The target is a CENP-V/GFA domain-containing protein from leotiomyceta.

Target sequence: MDASCQCATISFRTPTSKPLAIYICHCRECRKQSSSAFGVSAIFPYFELPAHLRPQLGCYVRETSTPGKRLKCYFCRLCGVRVLHFSVTVKANGDEGKDEEELPDSTVSVKGGCLDEVVEVLPAASLVRGISSGSESVKDAEEVIAKKNVQDVQRWDEEPDDGF

Starting minibinder sequence: QKNFTMPIGSMQFDFDGSPLEIIIFDGDEEIEIVINLYEEDGKKRIRIIIKQGDKELEVDQEVSEDDVREVIEDAVNKFLQ

All structures and binding outcomes described here were computed, not measured.

## Candidate 1

Mutating the binder from E to D at positions 21 and 32 gave a candidate inferior by the score to the starting design. Strand residue 21 kept its backbone hydrogen bond with target I24, but the shorter D32 lost a faint contact with target P123. Binder loop residues G9 and S10 also let go of target R62 and H85, which may explain the decline.

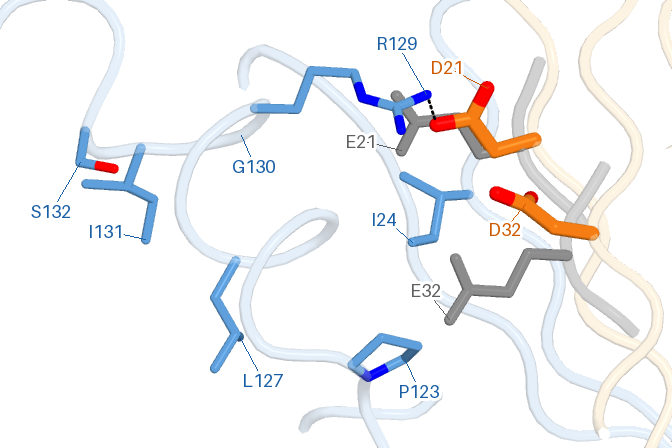
E to D at positions 21 and 32 near target I24 and P123, with old side chains gray, new ones orange and target residues blue. These views use one predicted model apiece and draw its polar contacts as dashes; the text counts only contacts that most of the models share.

## Candidate 2

F to H at position 4, with E to K at position 39, proved inferior. Binder F4 had grazed target Y23, whereas neither new residue made a lasting contact. The binder shifted, and its loop lost hydrogen bonds to target S87 and R62.

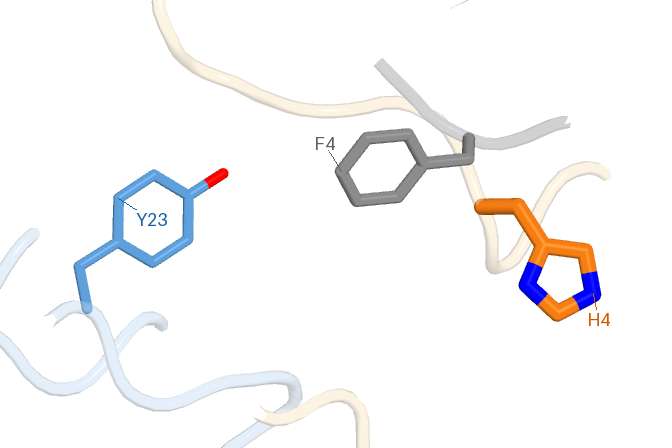
F to H at position 4, beside target Y23.

## Candidate 3

The binder's first strand received I to Y at position 23 and F to H at position 25, and scored as inferior. Binder Y23 packed against target I24 instead of I22. Binder F25 had covered target K18, P19, A21, I22 and V121, while H25 made only a hydrogen bond to the V121 backbone. Histidine was probably too polar for this largely nonpolar patch.

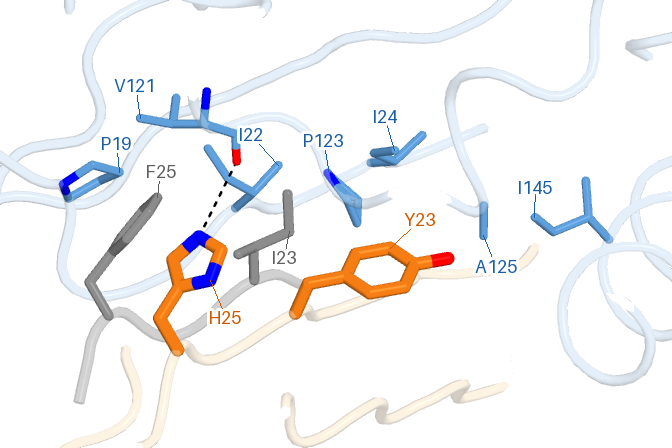
I to Y at position 23 and F to H at position 25, with target I22, I24, V121 and P123.

## Candidate 4

L to W at position 20 and I to H at position 49 were together inferior by the score. Tryptophan rested on target C25 just as leucine had, gaining no partner for its bulk. Position 49, in the third strand, stayed off the target, so any effect there may have come through the binder's fold.

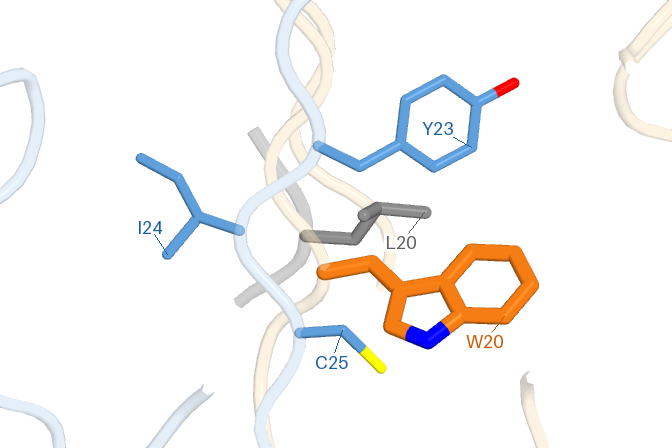
L to W at position 20, with target Y23, I24 and C25.

## Candidate 5

Pairing S to Y at position 18 with F to V at position 25 gave an inferior result. The loop tyrosine made fuller contact with target H26, but valine no longer reached target A21, I22 or V121, and the binder moved. Losing the broad ring at position 25 plausibly outweighed the gain.

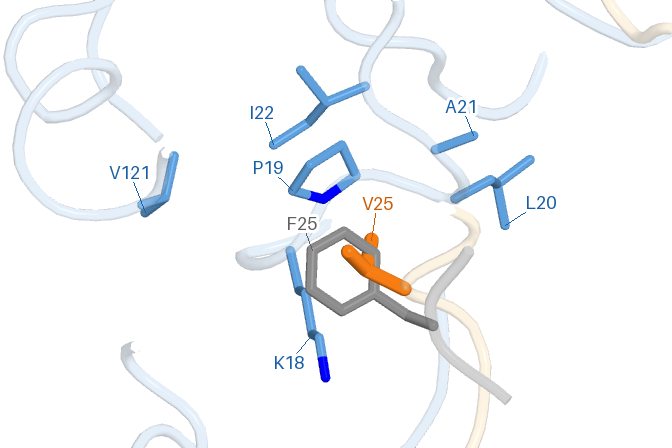
F to V at position 25, with target K18 through I22 and V121.

## Candidate 6

This candidate combined G to Y at position 17, E to F at position 30 and N to L at position 36, and was inferior. Binder Y17 newly reached target D140 and V144, and L36 reached A141, while F30 found no partner. Binder M11 came off target C25, suggesting that peripheral gains did not repay a central loss.

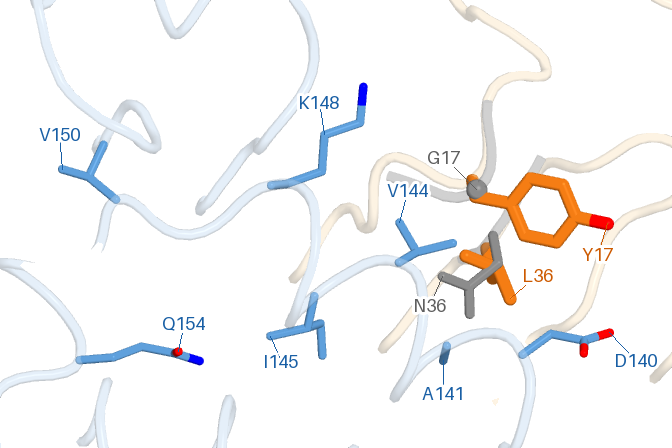
G to Y at position 17 and N to L at position 36, near target D140, A141 and V144.

## Candidate 7

L to I at position 20, E to L at position 21 and I to L at position 22 left the design inferior by the score. Binder I20 faced target Y23 instead of C25, L21 packed on target I24 and P123, and L22 stayed on target Y23. The greasier strand remained paired, but the binder repositioned, possibly at the expense of its loop: P7 left target Y23 and I43.

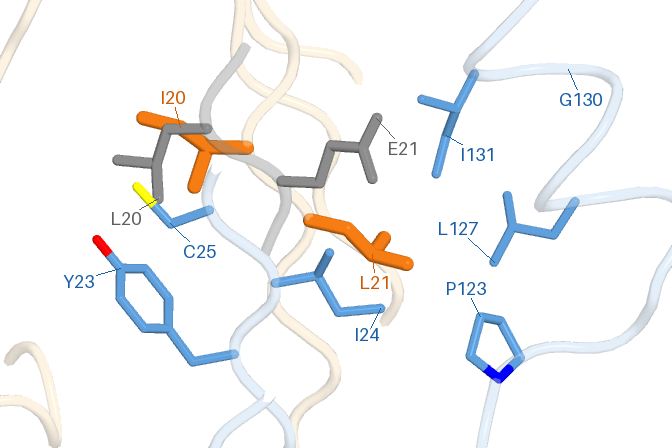
E to L at position 21 and L to I at position 20, with target Y23, I24, C25 and P123.

## Candidate 8

With M to L at position 11, D to N at position 14 and L to K at position 20, the candidate was far inferior. Binder L11 kept target Y23 but traded C25 for I43, while N14 touched target C27 and K20 still lay on C25. The binder shifted and lost loop hydrogen bonds to target S87 and R62. Milder setbacks shared those losses, so the contacts did not explain the size of this one.

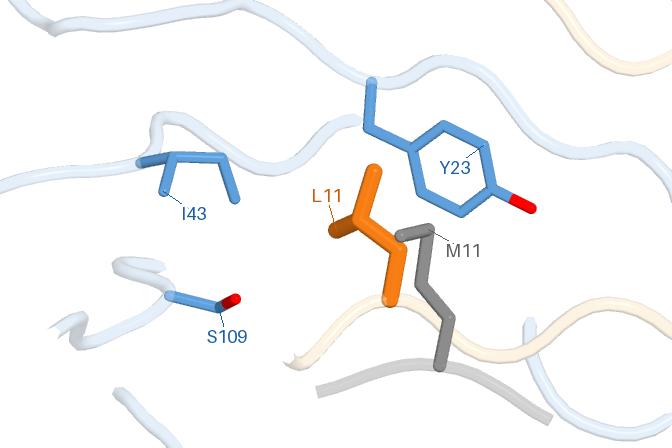
M to L at position 11 near target Y23, I43 and S109, with the old binder overlaid on the new pose.

## Candidate 9

E to D at position 21 plus I to L at position 23 scored as inferior. Both backbone pairings survived, but leucine packed only on target P123, where isoleucine had also covered I22. Isoleucine's branching may fit this strand better, although D21 could also have been responsible.

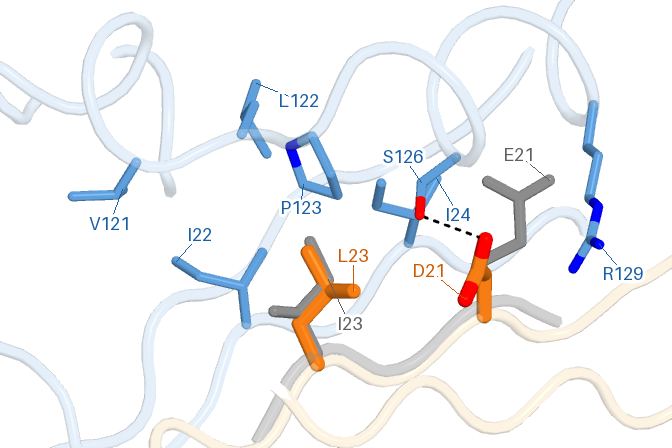
I to L at position 23 and E to D at position 21, with target I22, I24 and P123.

## Candidate 10

G to N at position 17, S to N at position 18 and K to R at position 51 produced an inferior candidate. Binder N18 leaned on target H26 more than serine had, and the other two positions remained out of contact. The binder shifted, but its contacts offered no clear explanation.

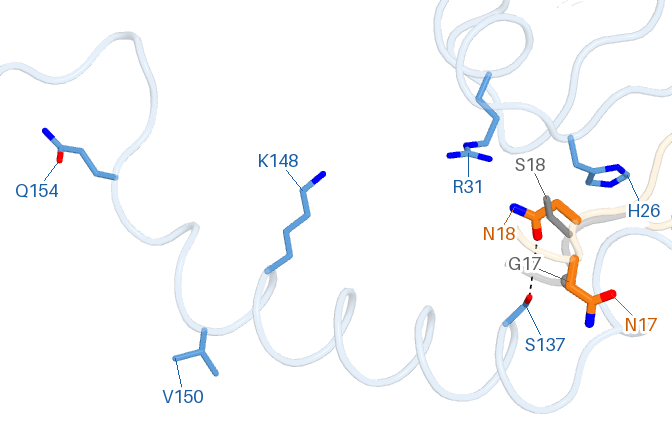
S to N at position 18 and G to N at position 17, near target H26 and R31.

## Candidate 11

I to D at position 8, with F to W at position 25, was superior by the score. Binder I8 had packed on target T66 and K69; aspartate hydrogen-bonded to the first and formed a salt bridge with the second, apparently a better match for this polar site. Binder W25 gave up target V121 and the backbone bond to target L20, but spread across K18 through I22. Neither mutation was tested alone, and both were carried into the current lead.

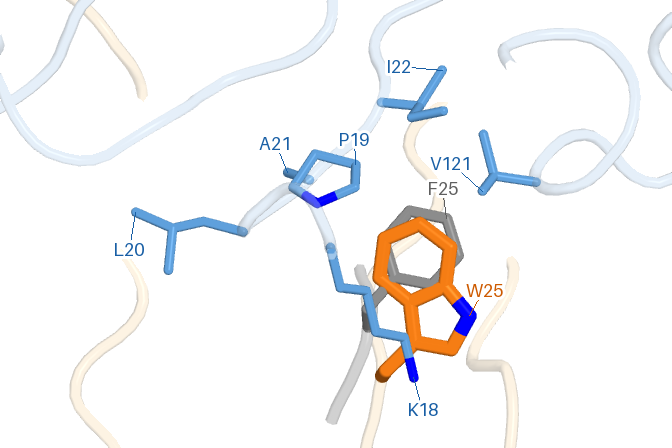
F to W at position 25, with target K18 through I22 and V121.

## Candidate 12

Q to P at position 12, E to L at position 21 and W to E at position 25 were jointly inferior to the current lead. Proline settled against target C27, R28 and E29, which glutamine had only brushed. However, binder L21 could not keep glutamate's hydrogen bond to target S126. Binder E25 exchanged broad packing for a salt bridge with target K18, probably a poor trade.

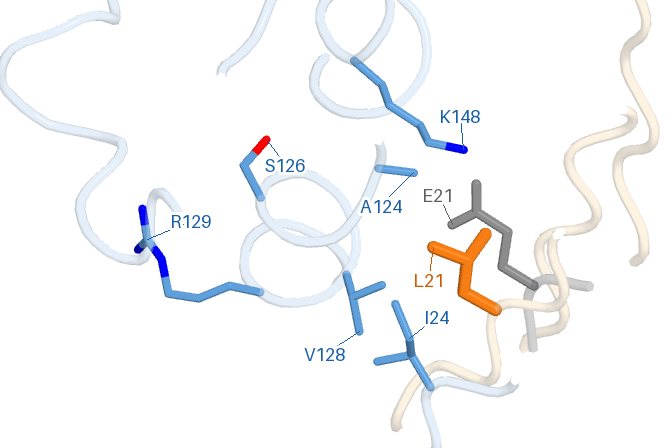
E to L at position 21, near target I24 and S126.

## Candidate 13

The combination of M to H at position 6, L to F at position 20 and E to D at position 39 was inferior. Binder H6 packed more fully on target Y23, F20 merely preserved the contact with target C25, and D39 stayed clear. Lost loop hydrogen bonds to target T66, S87 and R62 may have decided the result.

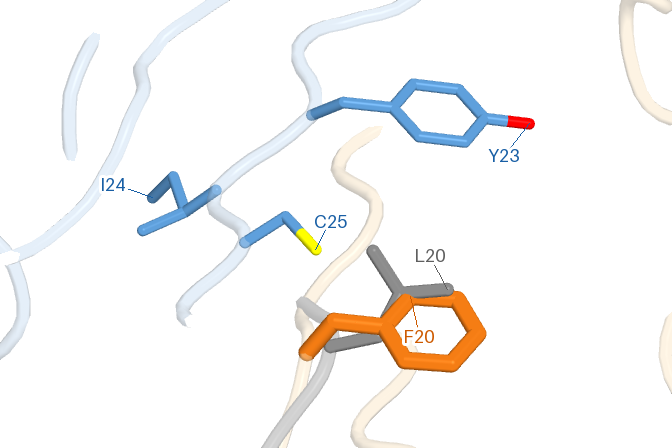
L to F at position 20, with target Y23, I24 and C25.

## Candidate 14

S to G at position 10, M to I at position 11 and Q to E at position 12 made the candidate superior by the score. Binder G10 shed serine's packing on target L71 and H85 but kept its backbone bond to R62. Binder I11 held target Y23 and C25 and added C30. Where glutamine had made only glancing contacts, E12 packed on target E29, formed a salt bridge with R62 and hydrogen-bonded to S65.

Charge pairing and a more flexible loop may both have helped, though their shares could not be separated. All three mutations joined the current lead.

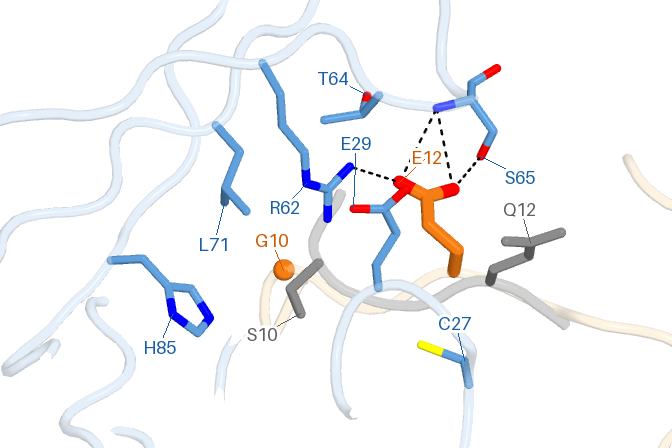
Q to E at position 12 and S to G at position 10, with target E29, R62, S65 and H85.

## Candidate 15

E to A at position 12, with E to D at position 21, proved inferior to the current lead. Alanine touched target C27 and R28 but forfeited the bonds to R62 and S65. The shorter D21 kept its backbone pairing, yet lost its packing on target I24 and its bond to S126. The salt bridge from binder D8 to target K69 also disappeared, consistent with a loop that relied on charge pairing.

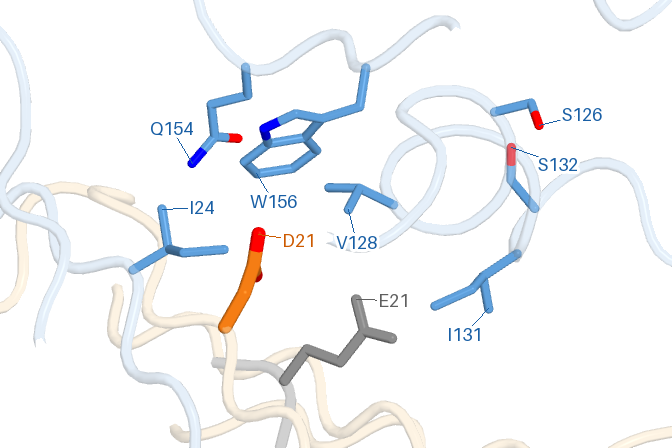
E to D at position 21, near target I24 and S126.

## The resulting design

Candidate 14 was the best overall, far superior by the score to the starting design. It carried I to D at position 8, S to G at position 10, M to I at position 11, Q to E at position 12 and F to W at position 25.

Final sequence: QKNFTMPDGGIEFDFDGSPLEIIIWDGDEEIEIVINLYEEDGKKRIRIIIKQGDKELEVDQEVSEDDVREVIEDAVNKFLQ

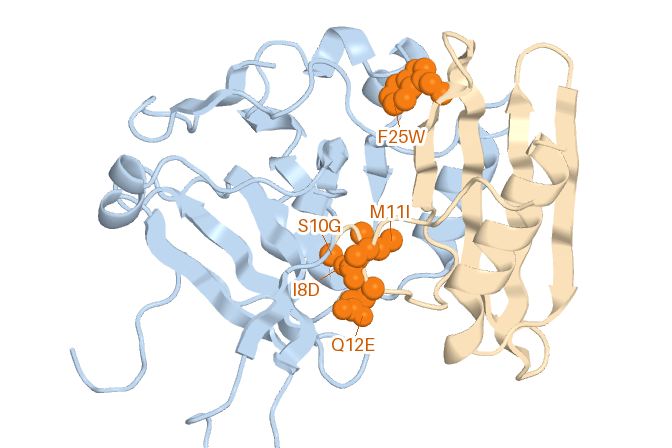
The final complex, with the target pale blue, the binder pale orange and side chains that differ from the start as orange spheres.

The predictions favored a binder strand paired through its backbone with target I22 and I24. Along it, they preferred leucine at position 20 against target C25, glutamate at 21 reaching target S126, isoleucine at 23 against target I22 and P123, and a large aromatic at 25 over target K18 through I22. In the binder loop, they favored acidic residues at 8 and 12 facing target K69 and R62, glycine at 10, and nonpolar residues at 7 and 11 around target Y23.

The predictions disfavored small or polar residues at binder position 25, aspartate or leucine at 21, alanine or proline at 12, and every replacement tried at 20 and 23. Because mutations always came in groups, these preferences are inferences. The recurring pattern to avoid was a new contact gained while the loop lost its hold on target R62, K69 and S87.